What a small helical binder needs to hold HyCI

The target is hydrogenase 3 maturation endopeptidase HyCI, a bacterial protease that helps mature a hydrogenase enzyme.

Target sequence: MRPLIKDLFEPVPGGVTLVITVGNGLRSDDGAGPYIAAKAAEPHPGVALLDAGDKPENVLDKAVSFKPARTIIIDAADFGGQPGDIRLLPEDAIPSNTLTTHTFPLPVVAKMIAEDTGSEIFFIGIQPKSMAFGEGLSDEVRAAADLIVQYISA
Starting binder, 63 residues: MKLTKKEENSLEFLVRLHKRDKEKTKRIFRVMKEFGYIEMLKTFAEHVEDKDLKEMFLEVINE

Predicted starting complex, target first:
């Protein structure tokens, strides 16, 4: 049984939950990750936040330095939902569902973190309405992002 | 065959990583191969100029 998404953001006793946001603010709803990172400036104790932008490989060393017990990677993904839907994605669905403009494979980054820290890895996708050039989130994706900000900050 | 802009950015990252941490670079290549990105590794091997890094790509590809 998969955990409820909100429960993933609960602090792990004795450990750190690391949230990594991925996205591109110049591509409409692909900016959900950067938006979350900007809005969640003061995470709940026991939760750390890394804004990877569109180059998640560049934060690999810093992510490992947190020695996380749990790592949550948040990205825009097309899983056939309605705009603003939030879904916990299985690892094997990430390559076919990821819509970000980043080029380095997210599963490889995640595997390196897991190998170096023993962290559990979770992928959360937010269903976009639009990925067109331009800044700004659709209302549906903004509402989803705001909910995730609440989970990180609670 | 030309690299896309996205592939150029990825290769640039690997070039920089190789300069500072050769062991981590090789681990990343093995993980990429494990996850089925062998065609990406081959494409990078064709385009990298550094001889040592090219040899590392080829070593992992042929393992």
């Amino acid at each position: 049984m998969r955990p409820l998404i909100k429960d993933l953001f609960e602090p792990v006793p004795g450990g750190v939950t690391l949230v990594i946001t991925v996205g591109n603010g110049l591509r409409s709803d692909d900016g959900a990750g950067p938006y979350i990172a900007a809005k969640a400036a003061e995470p709940h104790p026991g939760v750390a936040l890394l804004d990877a932008g569109d180059k998640p490989e560049n934060v690999l060393d810093k992510a490992v330095s947190f020695k996380p017990a749990r790592t949550i990677i948040i990205d825009a993904a097309d899983f056939g939902g309605q705009p603003g839907d939030i879904r916990l994605l299985p690892e094997d669905a990430i390559p076919s569902n990821t819509l970000t403009t980043h080029t380095f494979p997210l599963p490889v980054v995640a595997k390196m973190i897991a190998e170096d820290t023993g962290s559990e890895i979770f992928f959360i996708g937010i269903q976009p309405k639009s990925m067109a050039f331009g800044e700004g989130l659709s209302d549906e994706v903004r509402a989803a992002a705001d909910l995730i900000v609440q989970y990180i900050s609670a | 065959m030309k690299l896309t802009k996205k592939e150029e950015n990825s290769l640039e990252f690997l070039v920089r990583l190789h300069k500072r941490d050769k062991e981590k670079t090789k681990r990343i290549f093995r993980v990429m191969k494990e996850f089925g990105y062998i065609e990406m590794l081959k494409t990078f091997a064709e385009h990298v100029e550094d001889k040592d890094l090219k040899e590392m790509f080829l070593e992992v590809i042929n393992e």

Every structure and every verdict on binding below comes from computation; nothing here has been measured in a lab.

Could p.Phe13Ile/p.Tyr37Phe cost the binder some of its grip on the target? Yes, the predicted grip loosens badly, and the starting design stays the incumbent. Phe13, on helix 1, lies against the target's Glu57 and Phe104; Ile13 keeps only Glu57. On helix 3, Phe37 holds the same target residues as Tyr37 did, Pro105 and Val108. The lost aromatic contact with Phe104 may be the larger problem, but the pair was tested together.

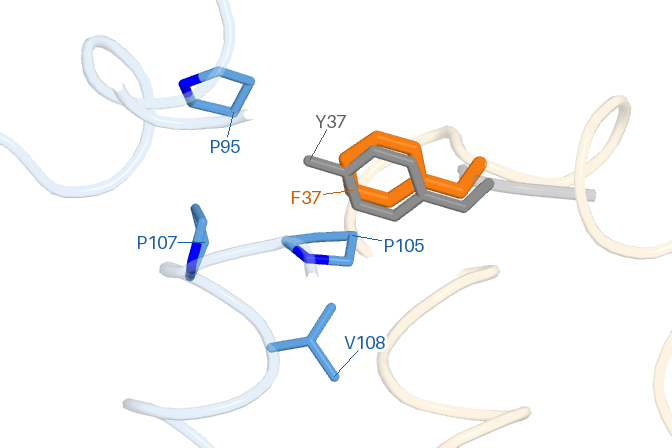
p.Tyr37Phe, with the target's Pro95, Pro105, Pro107 and Val108; the old side chain is gray, the new one orange and the target's residues blue. Here and below, any dashes link polar atoms that lie close in one sampled model; the discussion ignores those that don't recur across predictions.

If we introduce p.Phe35Thr, should we expect the binder to improve? Yes, improvement is predicted, and the variant becomes the incumbent. Phe35, on helix 2, touches the target's Pro107, Val108 and Lys111, while the smaller Thr35 keeps only Lys111. Nearby, the binder's Val31 picks up the target's Met112. Perhaps a bulky ring at 35 was keeping its neighbors from settling closely, though the contacts only hint at this.

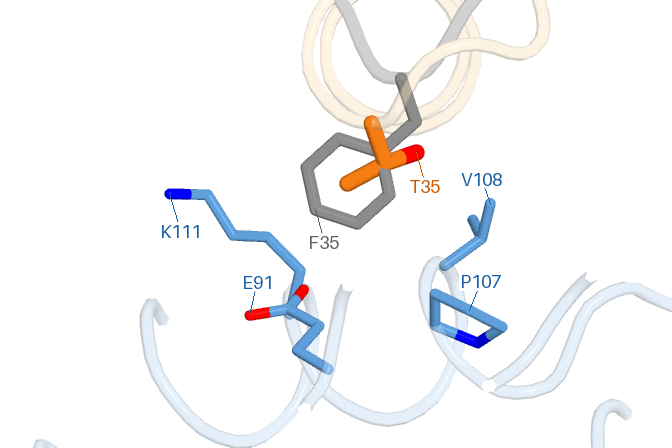
p.Phe35Thr, with the target's Glu91, Pro107, Val108 and Lys111.

Is the p.Glu34Lys/p.Tyr37Arg variant worse at binding the target than the incumbent? Yes, it is predicted to be worse, so it is set aside. On helix 2, Glu34 sits near the target's Glu115, an unfavorable pairing of like charges, and Lys34 turns it into a salt bridge. Arg37 touches the same Pro105, Pro107 and Val108 as Tyr37. The contacts therefore don't explain the decline; one possibility is that a charged side chain suits this largely nonpolar patch less well than an aromatic one.

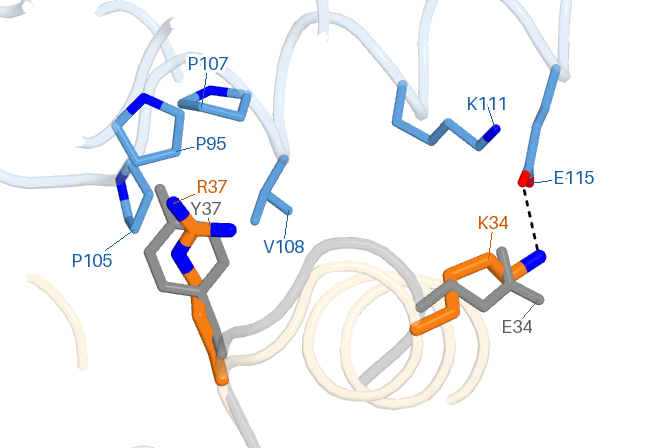
p.Glu34Lys/p.Tyr37Arg, with the target's Pro95, Pro105, Pro107, Val108, Lys111 and Glu115.

If p.Phe13His were the only difference from the incumbent, would binding remain the same? No, a large decrease is predicted, and the incumbent stands. Phe13 rests on the target's Glu57 and Phe104, whereas His13 touches Lys55 instead. The binder's Ser10 loses its contact with Phe104 too. Histidine is more polar than phenylalanine, which probably makes it a poorer partner for the target's aromatic ring.

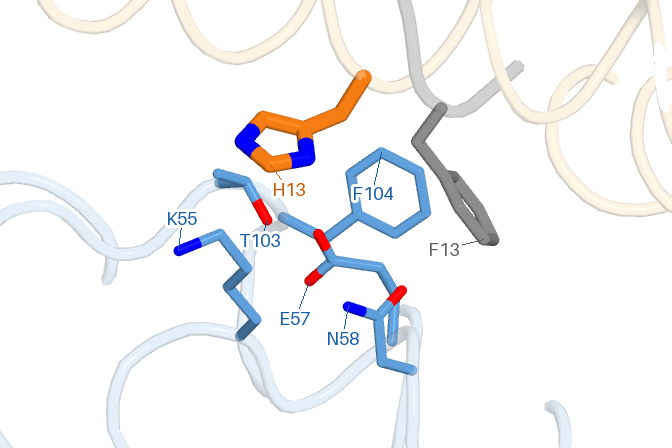
p.Phe13His, with the target's Lys55, Glu57, Asn58, Thr103 and Phe104.

Could p.Arg27Asn/p.Val31Glu weaken the binder's hold? Yes, severely, according to the prediction, and the change is not kept. Both positions are on helix 2. Arg27 lies along the target's Met112 and forms salt bridges with Glu115 and Asp116; Asn27 has only slight contact with Glu115. Val31 touches Val108, Lys111 and Met112, but Glu31 keeps just Lys111 and brings a negative charge near Glu115. Lost attraction and added repulsion both plausibly contribute, and the trial can't separate them.

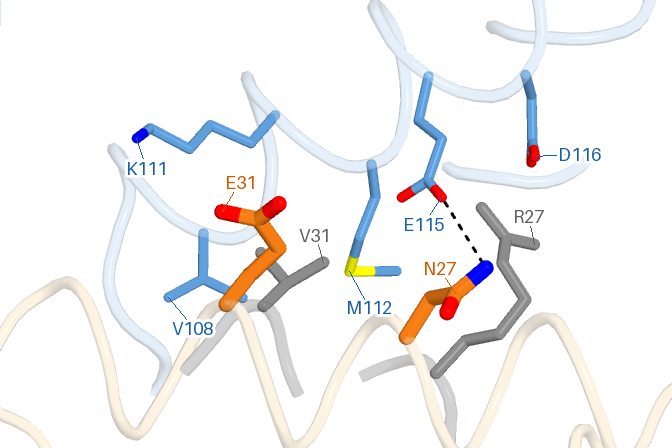
p.Arg27Asn/p.Val31Glu, with the target's Val108, Lys111, Met112, Glu115 and Asp116.

Should we expect a better binder from p.Arg20Glu? No, no meaningful change is predicted, and the incumbent carries on. Position 20 is on helix 1, in the neighborhood of the target's Asp61. In the incumbent's model Arg20 makes no steady contact with the target, and neither does Glu20. Reversing the charge seems to matter little when the side chain isn't firmly engaged.

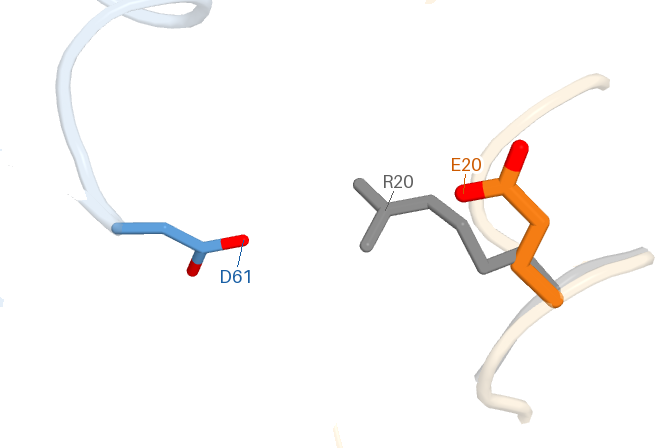
p.Arg20Glu, with the target's Asp61.

Is the p.Leu17Tyr/p.Ile28Met variant worse than the incumbent? No, it is predicted to be better, and it takes over as the incumbent. Leu17, on helix 1, has no steady target contact; Tyr17 lies against the target's Asp61 and hydrogen-bonds to it. On helix 2, Met28 keeps Ile28's contacts with Phe104 and Met112. The binder's Lys24 also gains a salt bridge with Asp116. The new contacts at 17 are a likely source of the gain, but the two substitutions were not tested apart.

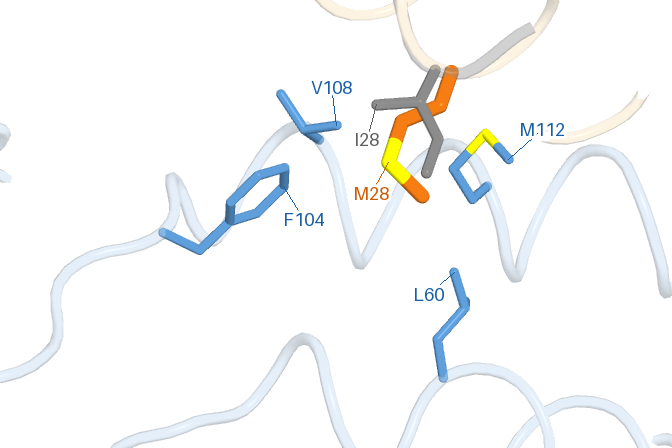
p.Ile28Met, from the p.Leu17Tyr/p.Ile28Met variant, with the target's Leu60, Phe104, Val108 and Met112.

With p.Met28Glu as the only difference from the incumbent, would binding stay the same? No, a steep drop is predicted, and Met28 stays. Met28 lies against the target's Phe104 and Met112, both nonpolar. For the Glu28 variant, the prediction doesn't settle on a trustworthy placement, so its contacts can't be read. A negative charge facing a greasy patch is a reasonable suspect.

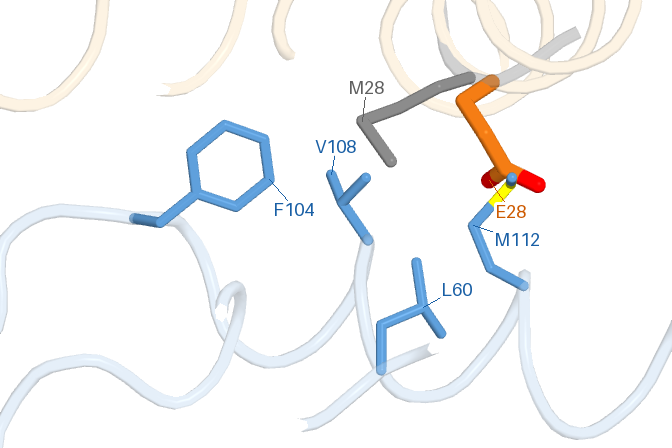
p.Met28Glu, laid onto the earlier design's pose, with the target's Leu60, Phe104, Val108 and Met112.

Could p.Lys6Gln/p.Glu23Pro cost the binder some of its grip? No, the predicted grip stays about as it was, and the incumbent is retained. On helix 1, Gln6 touches the target's Thr103 just as Lys6 did, and the binder's Ser10 gains a hydrogen bond to that same threonine. Position 23, on helix 2, has no steady target contact with either residue. With the contacts so little altered, a neutral result is unsurprising.

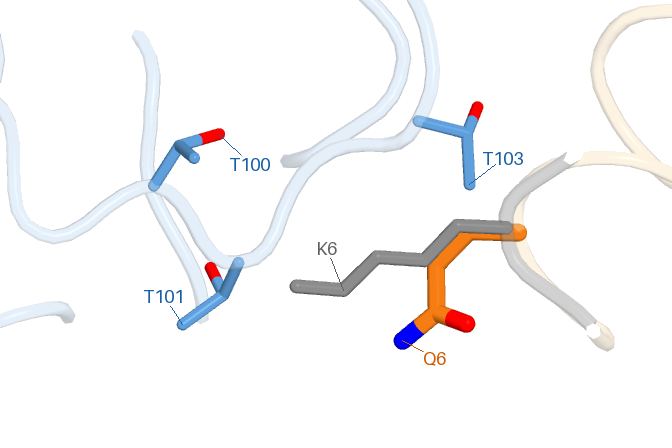
p.Lys6Gln, from the p.Lys6Gln/p.Glu23Pro variant, with the target's Thr100, Thr101 and Thr103.

If we introduce p.Asn9Ser, does the outlook for binding improve? No, the prediction shows no real difference, and the incumbent remains. Asn9, on helix 1, has only faint contact with the target's Lys55 and Thr103. Ser9 hydrogen-bonds to Lys55 and rests on Thr103. That looks like a gain on paper, yet it doesn't register; perhaps a small polar contact here adds little.

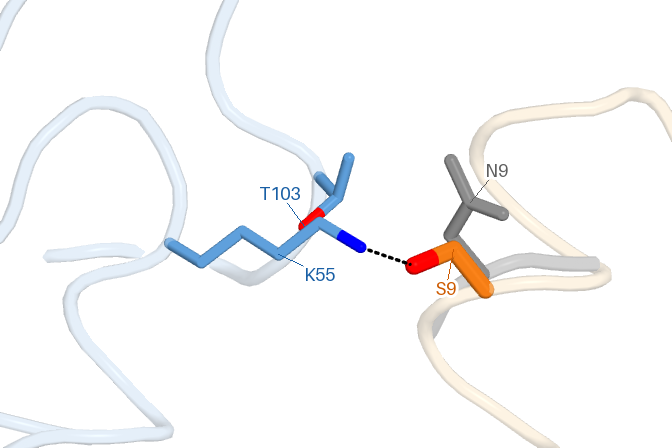
p.Asn9Ser, with the target's Lys55 and Thr103.

Is the p.Lys24Pro variant a worse binder than the incumbent? Yes, much worse by prediction, and Lys24 is kept. This helix 2 lysine forms salt bridges with the target's Asp61 and Asp116 and touches Met112; Pro24 barely reaches Met112. The binder's Tyr17 also loses its hydrogen bond to Asp61, and Arg27 its contact with Met112. Proline has no charge to offer the two aspartates, which probably accounts for part of the loss.

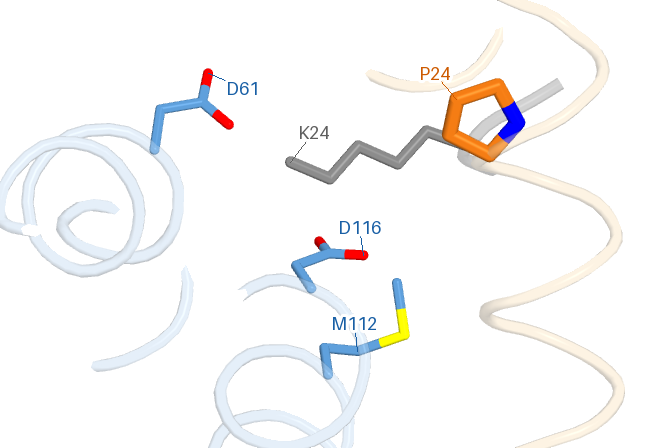
p.Lys24Pro, with the target's Asp61, Met112 and Asp116.

Suppose p.Phe13Tyr/p.Met40Leu were all that separated a variant from the incumbent: would binding hold steady? No, a decrease is predicted, and the variant is dropped. On helix 1, Tyr13 gains a hydrogen bond to the backbone of the target's Glu57 but loses Phe13's contact with Phe104. On helix 3, Leu40 has only a weak hold on Pro105, which Met40 touches more fully. Weaker nonpolar contact may outweigh the new hydrogen bond, though either substitution could be responsible.

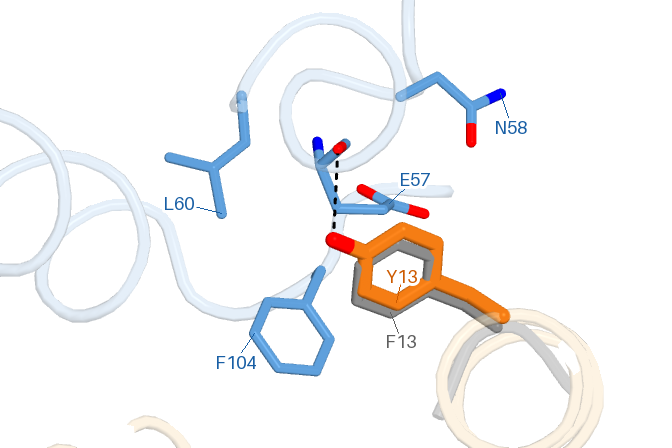
p.Phe13Tyr, from the p.Phe13Tyr/p.Met40Leu variant, with the target's Glu57, Asn58, Leu60 and Phe104.

Could p.Lys6Gln, this time alone, loosen the binder's grip? No, the grip is predicted to stay much the same, and the incumbent is unchanged. Lys6 touches the target's Thr103, while Gln6 touches the neighboring Thr101. Both side chains are polar and flexible, so swapping one threonine for another plausibly costs little.

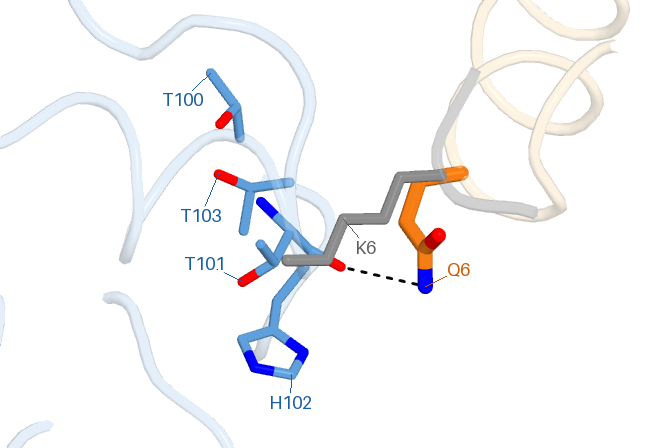
p.Lys6Gln, with the target's Thr100, Thr101, His102 and Thr103.

Should p.Arg20Lys make the binder better? No, no meaningful change is expected, and Arg20 stays. In the incumbent's model, Arg20 forms a salt bridge with the target's Asp61, and Lys20 forms one as well. The positive charge is preserved, which fits the neutral prediction.

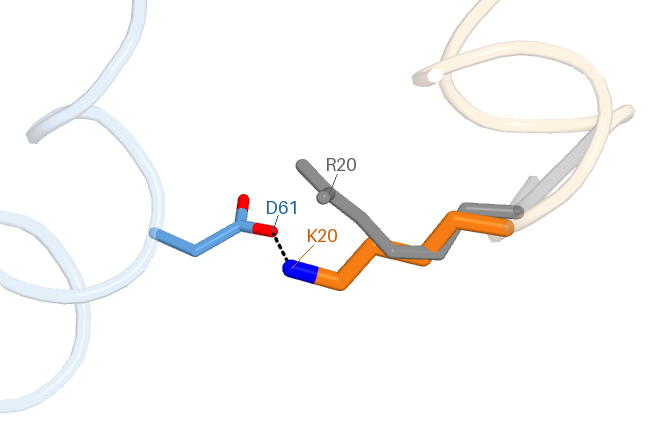
p.Arg20Lys, with the target's Asp61.

Is the p.Leu14Val variant worse than the incumbent at binding the target? No, the two are predicted to be about equal, and the incumbent is kept. Leu14, on helix 1, rests on the target's Phe104; the shorter Val14 only grazes it. The binder's Lys6 also loses its contact with Thr103. Leu14's contact is probably a minor one, since trimming it makes no clear difference.

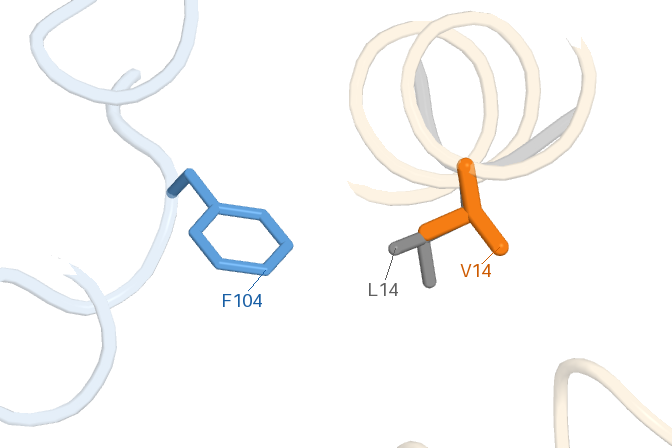
p.Leu14Val, with the target's Phe104.

If p.Lys6His/p.Arg16His were the only change to the incumbent, would binding remain the same? Yes, roughly the same by prediction, so nothing is carried forward. His6 leaves the target's Thr103 for His102, touching it and hydrogen-bonding to its backbone. Arg16, also on helix 1, has slight contact with Asn58, and His16 has no steady contact. One modest contact replaces another, which may be why the balance holds.

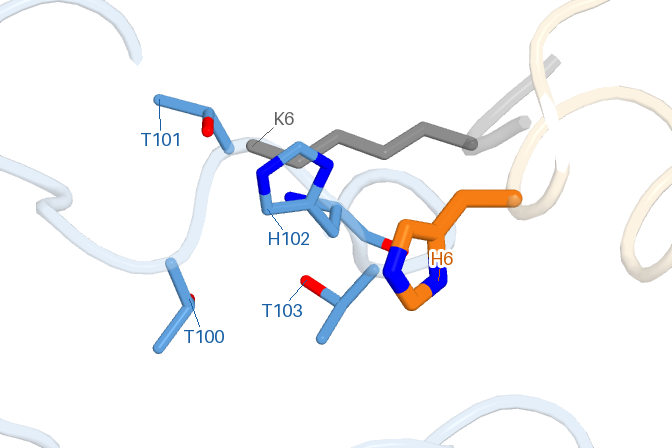
p.Lys6His, from the p.Lys6His/p.Arg16His variant, with the target's Thr100, Thr101, His102 and Thr103.

Could p.Arg20Tyr cost the binder some affinity? No, predicted affinity stays about level, and the incumbent stands. Arg20's salt bridge with the target's Asp61 gives way to a hydrogen bond from Tyr20 to the same residue. Either side chain can engage the aspartate, and this position seems undemanding in any case.

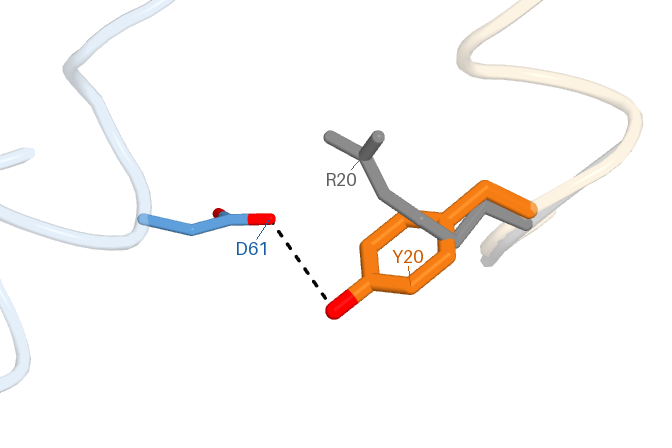
p.Arg20Tyr, with the target's Asp61.

Would introducing p.Glu34Asp be expected to improve the binder? No, the prediction is essentially unchanged, and Glu34 remains. Glu34 forms a salt bridge with the target's Lys111 but also sits near the like-charged Glu115. The shorter Asp34 has no steady contact with either. A favorable and an unfavorable interaction disappear together, so they may roughly cancel.

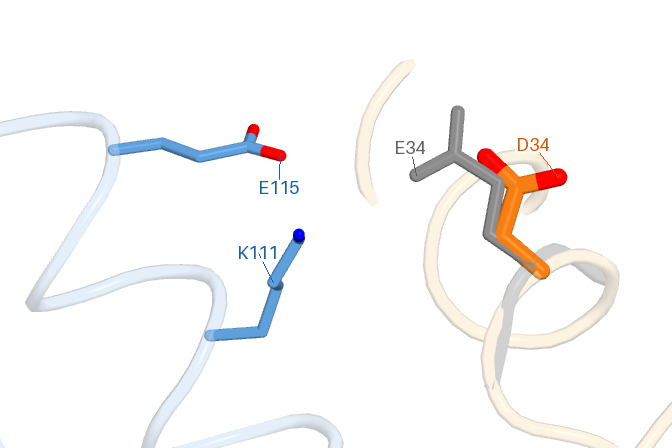
p.Glu34Asp, with the target's Lys111 and Glu115.

Is the p.Tyr17Thr/p.Arg27Tyr variant worse than the incumbent? Yes, far worse by prediction, and it is rejected. Thr17 loses both the contact and the hydrogen bond that Tyr17 makes with the target's Asp61. Tyr27 still touches Met112 and hydrogen-bonds to Glu115, but Arg27's salt bridges with Glu115 and Asp116 are gone, as is the one between the binder's Lys24 and Asp116. Lost charge pairing is a likely factor, though the two substitutions can't be judged separately.

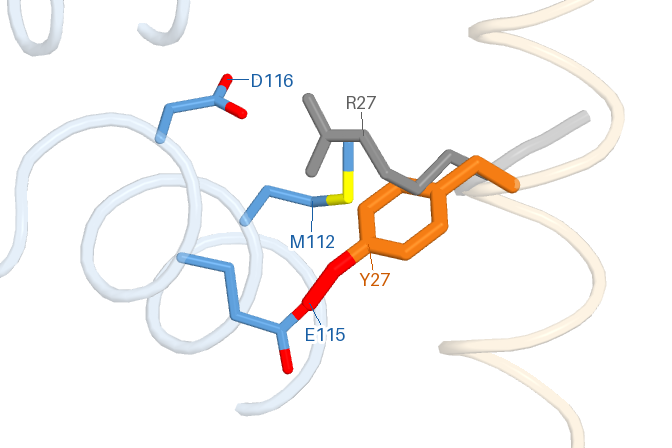
p.Arg27Tyr, from the p.Tyr17Thr/p.Arg27Tyr variant, with the target's Met112, Glu115 and Asp116.

The best design overall is therefore the starting binder with p.Phe35Thr/p.Leu17Tyr/p.Ile28Met, predicted to bind far better than the start.

Final binder: MKLTKKEENSLEFLVRYHKRDKEKTKRMFRVMKETGYIEMLKTFAEHVEDKDLKEMFLEVINE

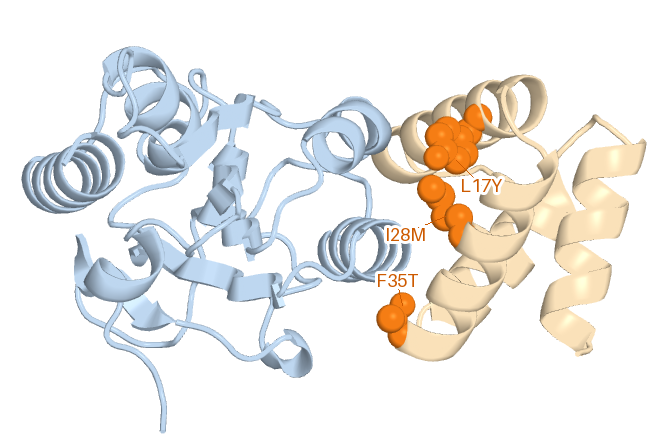
The whole final complex, with the target in pale blue, the binder in pale orange and the side chains that differ from the start as orange spheres.

What does this target want from a binder? The predictions favor a nonpolar core bordered by positive charge. Phenylalanine at 13 suits the target's Phe104 and Glu57: histidine alone is predicted to be far worse, and isoleucine and tyrosine also fared poorly, though each came with a second change. Position 28 wants an uncharged, nonpolar side chain against Phe104 and Met112; methionine serves, and glutamate is best avoided. At 35, threonine is favored over bulky phenylalanine.

Around the target's Asp61, Glu115 and Asp116, the predictions favor keeping Lys24, which proline cannot replace. Arg27 looks valuable for the same reason, and Tyr17 for its hold on Asp61, but the evidence for both comes from paired changes. So does the case for keeping Val31 nonpolar and for leaving Tyr37 and Met40 alone beside Pro105.

Other positions are more forgiving. Residues 6, 9, 14 and 20 accept the alternatives tried with little predicted effect, and 34 accepts aspartate. These are sensible places to vary the sequence for other reasons, while the nonpolar core and the charges on helix 2 are better left intact.